Engineer: The site centers on a valine, set in a strand of the target where a helix and a strand of the binder converge. The target is an Smr/MutS family protein from a Rhodothermales bacterium, possibly a single domain of it.

The target sequence is MTRLSPDAPKSVTDDGRTVSIDVHGCSREEALRLIRQCVVLASARARDRVEVIHGIGGVIEQGLRSALSSGGLSGVTGSVTLSGRTVISLPLSGNPDRRRIGVSDLV

The starting minibinder, 64 residues long, is MSRRYRRLLALLREALGPQVEVAARPRGDGRYEVILRARGEVRRFNVEAKFAPNFIDVKMDLYA

How do the two fit together?

Analyst: Every structure and outcome here is a computer prediction, and none has been confirmed by experiment. The valine is the target's Val80. The binder's fourth strand pairs with the strand carrying it, through backbone hydrogen bonds to Thr77, Ser79 and Thr81, while the binder's first helix lies against Val80 and Val87. Each trial is compared with the reference, the best design so far.

Engineer: The first trial is Asp57Glu, in the binder's fourth strand. What happens?

Analyst: It is predicted to be tolerated, with no real change, so the starting design remains the reference. Asp57 forms a salt bridge with the target's Arg65 and a hydrogen bond to Ser79. The longer glutamate keeps the bridge and rests against Arg65, but gives up the hydrogen bond. Either acid seems to suit this positive neighbor.

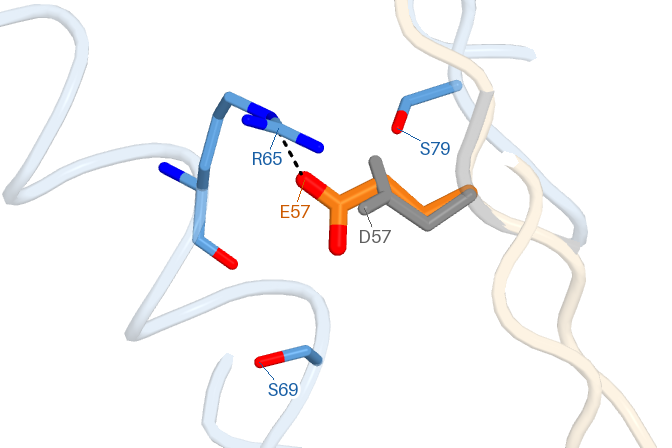
Asp57Glu with the target's Arg65, Ser69 and Ser79, showing the old side chain in gray, the new one in orange and target residues in blue. Here and below, any dashes link polar atoms that lie close in one sampled model; some don't hold up in repeat predictions, and the text doesn't count them.

Engineer: What about Glu14Pro, in the first helix?

Analyst: That is computed to be neutral, and the reference stays. Glu14 makes a salt bridge with the target's Arg49, which proline only grazes. Since proline has no charge and tends to disturb helices, the bridge probably contributes little.

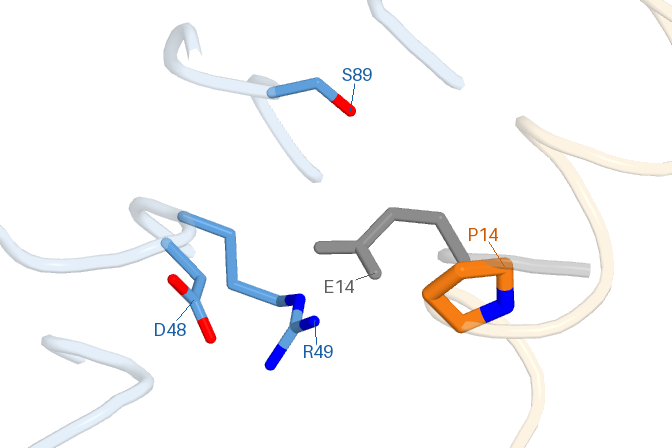
Glu14Pro beside the target's Asp48, Arg49 and Ser89.

Engineer: And Phe51Asp, in the third strand?

Analyst: The variant is a poorer predicted binder and is not kept. Phe51 has no consistent contact with the target, yet with aspartate the binder cannot be placed reliably. The contacts don't explain this, though the ring may support the binder's own fold in a way a small charged group cannot.

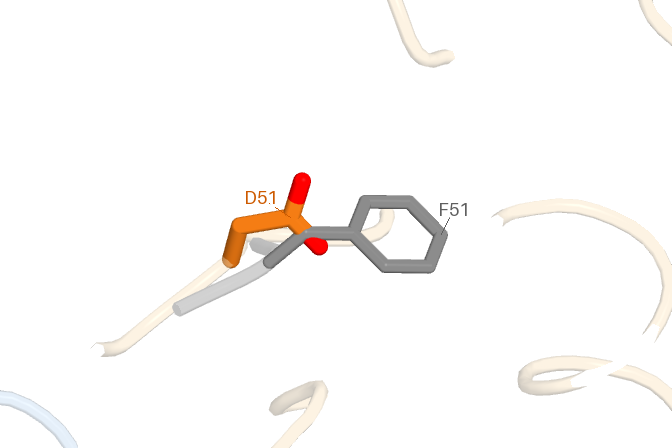
Phe51Asp, with no target residue near enough to be drawn.

Engineer: How does Glu14Arg fare?

Analyst: It is a far better predicted binder and becomes the reference. In place of glutamate's bridge to Arg49, arginine forms one with the target's Asp48, lies against Asp48 and Leu92, and hydrogen-bonds to the backbone of Leu90 and Pro91. There is also a hydrogen bond with Arg49 involving backbone. Arginine's length and many hydrogen-bond donors plausibly let it reach and hold these loops.

Elsewhere, the binder's Phe45 now meets Leu82 and its Phe55 meets Ser69, while Asp57 loses its bond to Ser79 and Leu62 leaves Ser83.

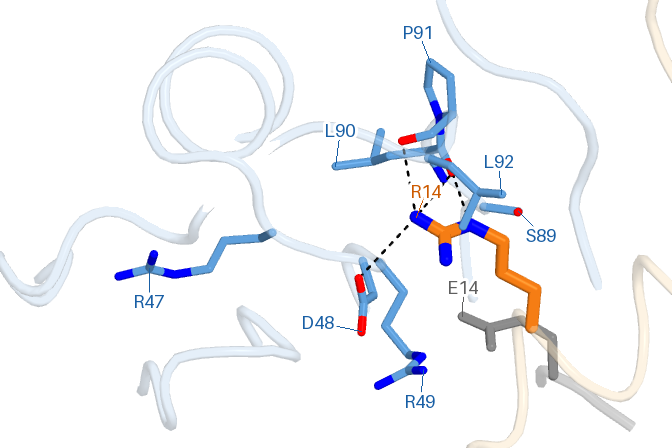
Glu14Arg among the target's Asp48, Arg49, Leu90, Pro91 and Leu92.

Engineer: From that reference, what does Arg14Thr do?

Analyst: It is predicted to be severely damaging, so arginine stays. Threonine only brushes the target's Arg49 and Ser89, and the contacts with Asp48 and the Leu90 to Leu92 loop disappear. A hydroxyl can form hydrogen bonds, but on so short a side chain it apparently cannot reach those partners.

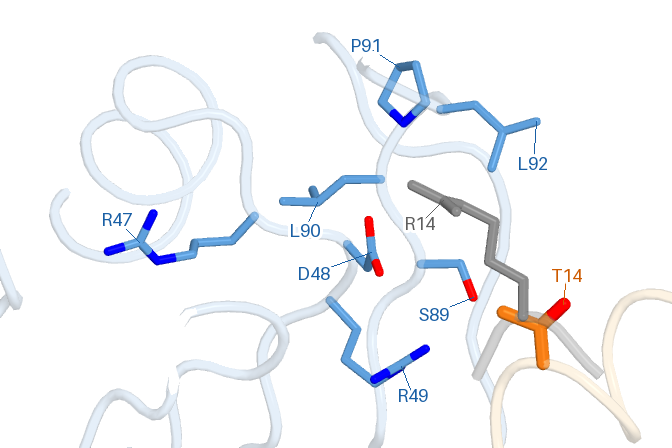
Arg14Thr with the target's Asp48, Arg49, Ser89, Leu90 and Leu92.

Engineer: What is the outcome of Phe55Ser, in the fourth strand?

Analyst: The substitution is computed to be highly unfavorable and is dropped. Phe55 fits between the target's helix, at Leu68 and Ser69, and the stretch from Val76 to Ser79. Serine touches only Thr77, presumably leaving that partly hydrophobic surface uncovered. The binder's Asp57 shifts toward Leu68 and Ser79, and Val58 gains a hydrogen bond with Arg65, but the salt bridges from Asp57 to Arg65 and Arg14 to Asp48 both break.

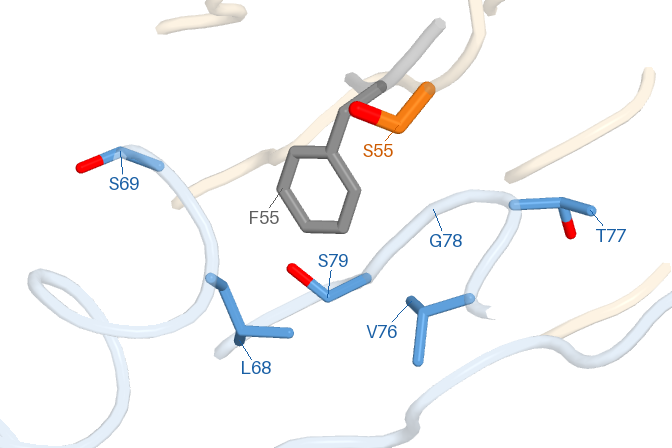
Phe55Ser with the target's Leu68, Ser69 and Val76 through Ser79.

Engineer: And Phe55Val?

Analyst: This too is a far poorer predicted binder, and it is not kept. Valine is hydrophobic and suits a strand, but of the ring's partners it reaches only Thr77 and Gly78, missing the target's helix. The binder's Arg14 again loses its bridge to Asp48, and its Lys50 comes near the like-charged Arg65. Hydrophobic character alone seems insufficient here.

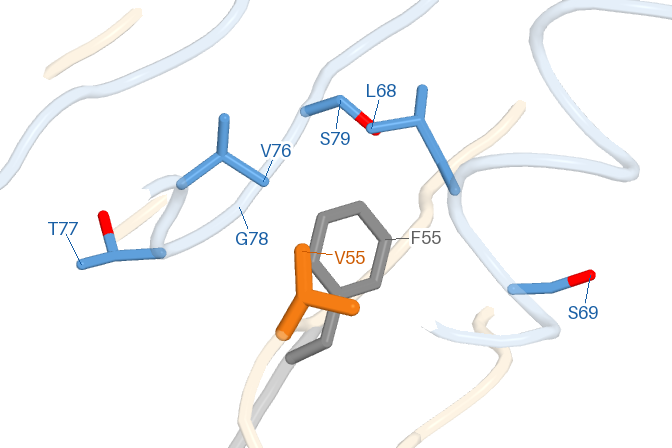
Phe55Val with the target's Leu68, Ser69, Thr77 and Gly78.

Engineer: How about Leu12Ile, in the first helix?

Analyst: It is predicted to be tolerated, without a gain, so the reference holds. Leu12 rests on the target's Val80, whereas isoleucine hardly meets it. The bridge from the binder's Arg14 to Asp48 also vanishes at no evident cost, which suggests that losing it does not by itself account for the Phe55 results.

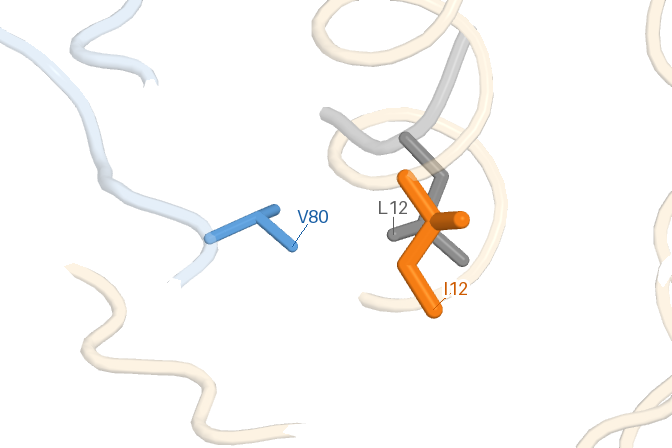
Leu12Ile beside the target's Val80.

Engineer: What does Ile56Phe do in the fourth strand?

Analyst: It is predicted to be strongly damaging and is set aside. Ile56 pairs its backbone with that of the target's Thr77 and Ser79, and with phenylalanine no dependable arrangement of the complex emerges. Those bonds don't involve the side chain, so the cause is uncertain. The compact, branched isoleucine may hold the strand in shape where a ring crowds it.

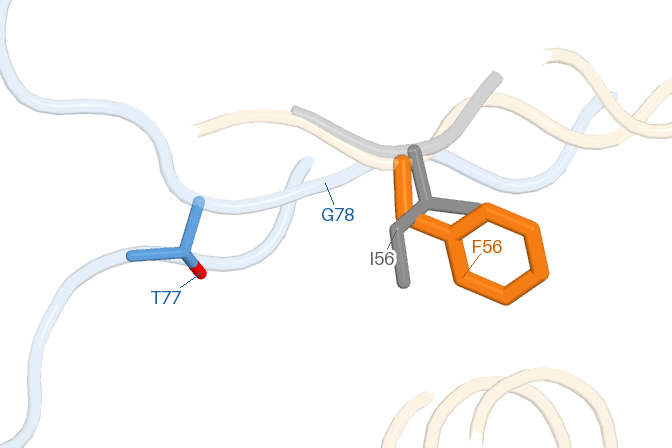
Ile56Phe near the target's Thr77 and Gly78.

Engineer: What about Phe55Leu?

Analyst: Leucine is computed to be very unfavorable, and phenylalanine stays. It retains contact with the target's Leu68, Val76, Thr77 and Gly78, but loses Ser69 and Ser79. The binder's Asp57 regains its bond to Ser79, while Arg14 loses its bridge to Asp48 and its bond with Arg49. Together with serine and valine, this suggests that the site needs the full breadth of a flat ring.

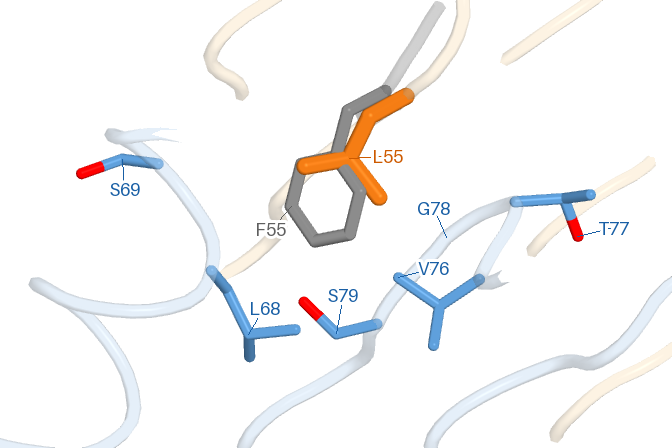
Phe55Leu with the target's Leu68, Ser69 and Val76 through Ser79.

Engineer: How does Met60Thr turn out, farther along that strand?

Analyst: It is a much poorer predicted binder and is not carried forward. Met60 lies across the target's Val80 and Leu82 and pairs its backbone with Thr81. With threonine, the binder's position becomes uncertain. A short, polar side chain probably cannot cover those hydrophobic residues.

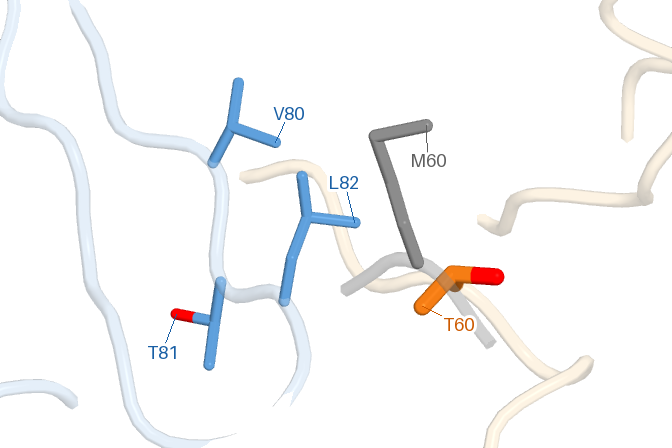
Met60Thr with the target's Val80, Thr81 and Leu82.

Engineer: And Met60Tyr?

Analyst: That substitution is predicted to be severely damaging as well, so methionine stays. Tyrosine preserves the backbone pairing with Thr81 and the contact with Leu82, but misses Val80. Elsewhere, the binder's Phe55 leaves Ser69 and Arg14 loses its bridge to Asp48. With both a smaller and a bulkier residue faring badly, methionine's flexible, nonpolar chain may be what lets it cover Val80 and Leu82 together.

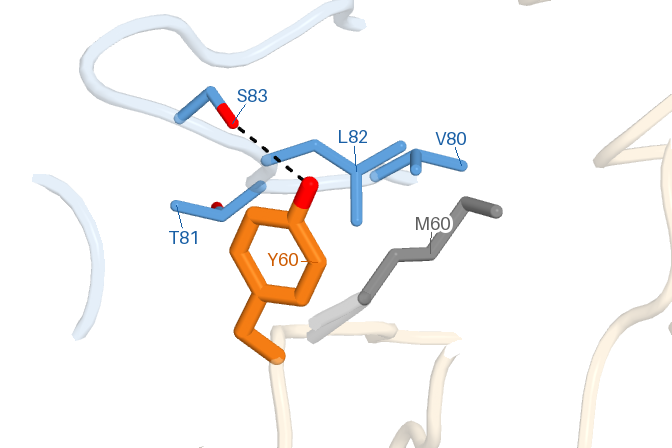
Met60Tyr with the target's Val80, Thr81, Leu82 and Ser83.

Engineer: What comes of Ile56Tyr?

Analyst: It is computed to be strongly unfavorable, leaving the reference unchanged. As with phenylalanine, the backbone pairing with the target's Thr77 and Ser79 gives way to a complex that cannot be modelled with confidence. The two results suggest that an aromatic ring fits poorly here, with or without a hydroxyl.

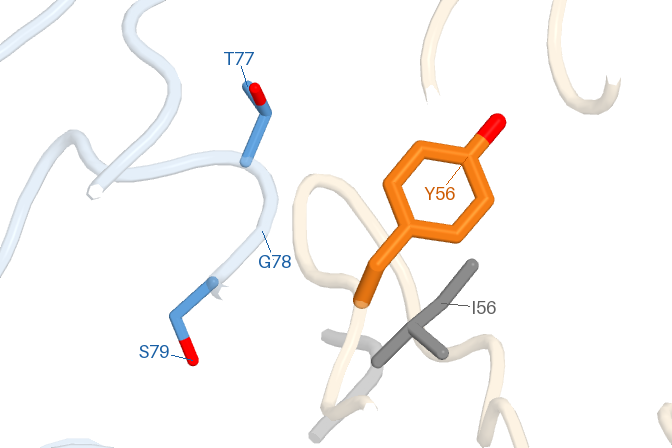
Ile56Tyr near the target's Thr77, Gly78 and Ser79.

Engineer: How does Leu11Phe do in the first helix?

Analyst: The swap is predicted to be tolerated but brings no advantage, and it is not adopted. Leu11 sits against the target's Gly78 and Val80, and phenylalanine keeps both while adding Ser79. Meanwhile the binder's Ala15 loses contact with Val80 and Val87, and Arg14 no longer rests on Asp48. The gain and losses may cancel.

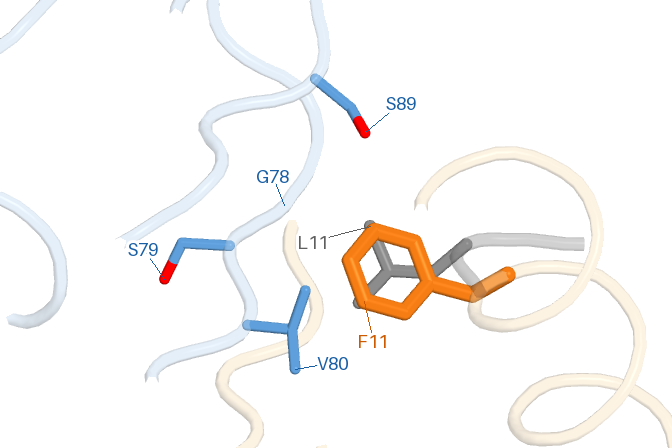
Leu11Phe with the target's Gly78, Ser79, Val80 and Ser89.

Engineer: And Ala15Tyr, one turn along the helix?

Analyst: It is predicted to be advantageous, and the reference now carries Glu14Arg/Ala15Tyr. Alanine touches the target's Val80 and Val87 and has a backbone hydrogen bond to Arg49. Tyrosine drops that bond and keeps both valines, plausibly covering them more fully, though the contacts alone don't establish why it helps. The binder's Leu12 leaves Val80, and Arg14 trades its salt bridge with Asp48 for a hydrogen bond to that residue's backbone.

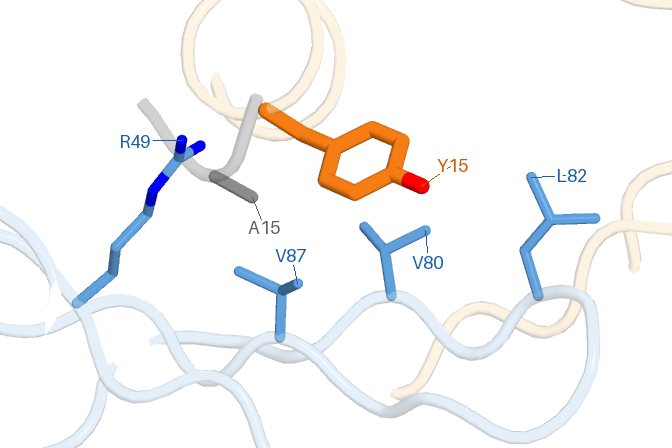
Ala15Tyr with the target's Arg49, Val80, Leu82 and Val87.

Engineer: In that background, what does Arg14Leu do?

Analyst: It gives a poorer predicted binder, so arginine is retained. Arg14 here hydrogen-bonds to the backbone of the target's Asp48 and Leu90 and lies against Leu92. Leucine makes only glancing contact with Arg49. Arginine thus seems valuable even without its salt bridge, probably because it combines reach with hydrogen-bond donors, which none of the other residues tried here does as fully.

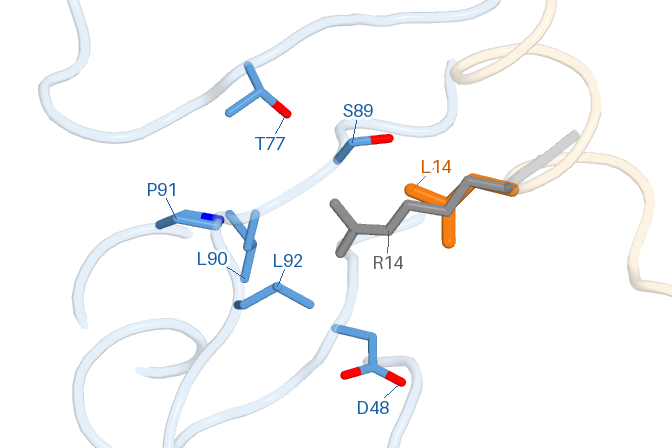
Arg14Leu with the target's Asp48, Ser89, Leu90, Pro91 and Leu92.

Engineer: What about Leu16Phe, in the same helix?

Analyst: It is computed to be neutral, and the reference stands. Neither side chain engages the target consistently. The binder's Phe45 loses Leu82 and its Phe55 loses Ser69, so those contacts appear dispensable here.

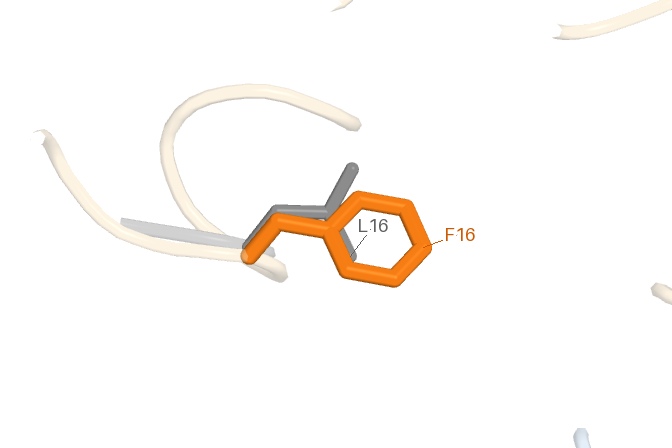
Leu16Phe, with no target residue within drawing range.

Engineer: And Phe45Tyr, in the third strand?

Analyst: It is predicted to be tolerated, with no clear difference, so phenylalanine stays. Both rings rest on the target's Leu82, and the added hydroxyl finds no partner on the target.

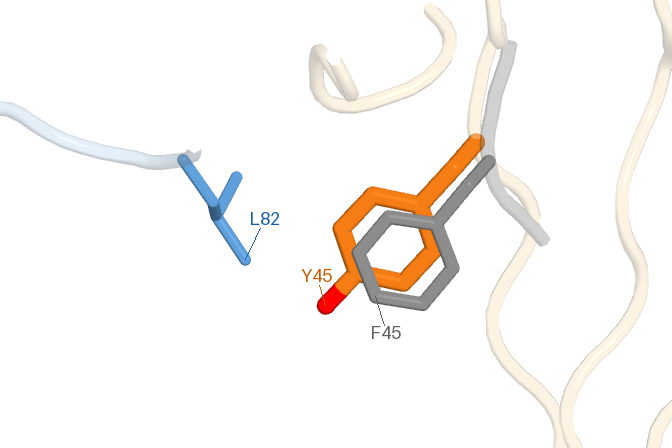
Phe45Tyr beside the target's Leu82.

Engineer: Which design is best overall?

Analyst: The one carrying Glu14Arg/Ala15Tyr. It is a far better predicted binder than the starting design, and its interface is modelled with confidence.

Its sequence is MSRRYRRLLALLRRYLGPQVEVAARPRGDGRYEVILRARGEVRRFNVEAKFAPNFIDVKMDLYA

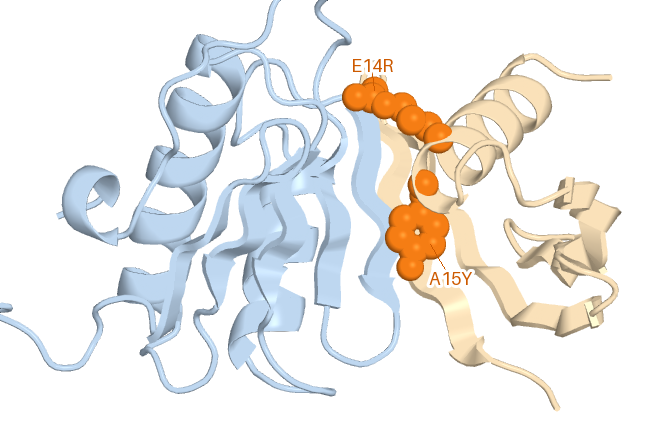
The whole final complex, with the target in pale blue, the binder in pale orange and the side chains changed by Glu14Arg/Ala15Tyr as orange spheres.

Engineer: So what does this target want from a binder?

Analyst: The predictions favor a strand whose backbone, at binder positions 56, 58 and 60, pairs with the target's Thr77, Ser79 and Thr81. Along it, they favor phenylalanine at 55 to span from Leu68 to the target's strand, isoleucine at 56, and flexible methionine at 60 over Val80 and Leu82. Either acid serves at 57, opposite Arg65.

On the binder's helix, they favor arginine at 14, reaching the loop backbone at Asp48 and Leu90, and tyrosine at 15 over Val80 and Val87. Positions 11, 12, 16 and 45 accept the similar residues tried without gain.

They argue against smaller side chains at 55, aromatic rings at 56, threonine or tyrosine at 60, and threonine or leucine in place of Arg14. They also disfavor aspartate at 51, even though that position makes no lasting contact with the target.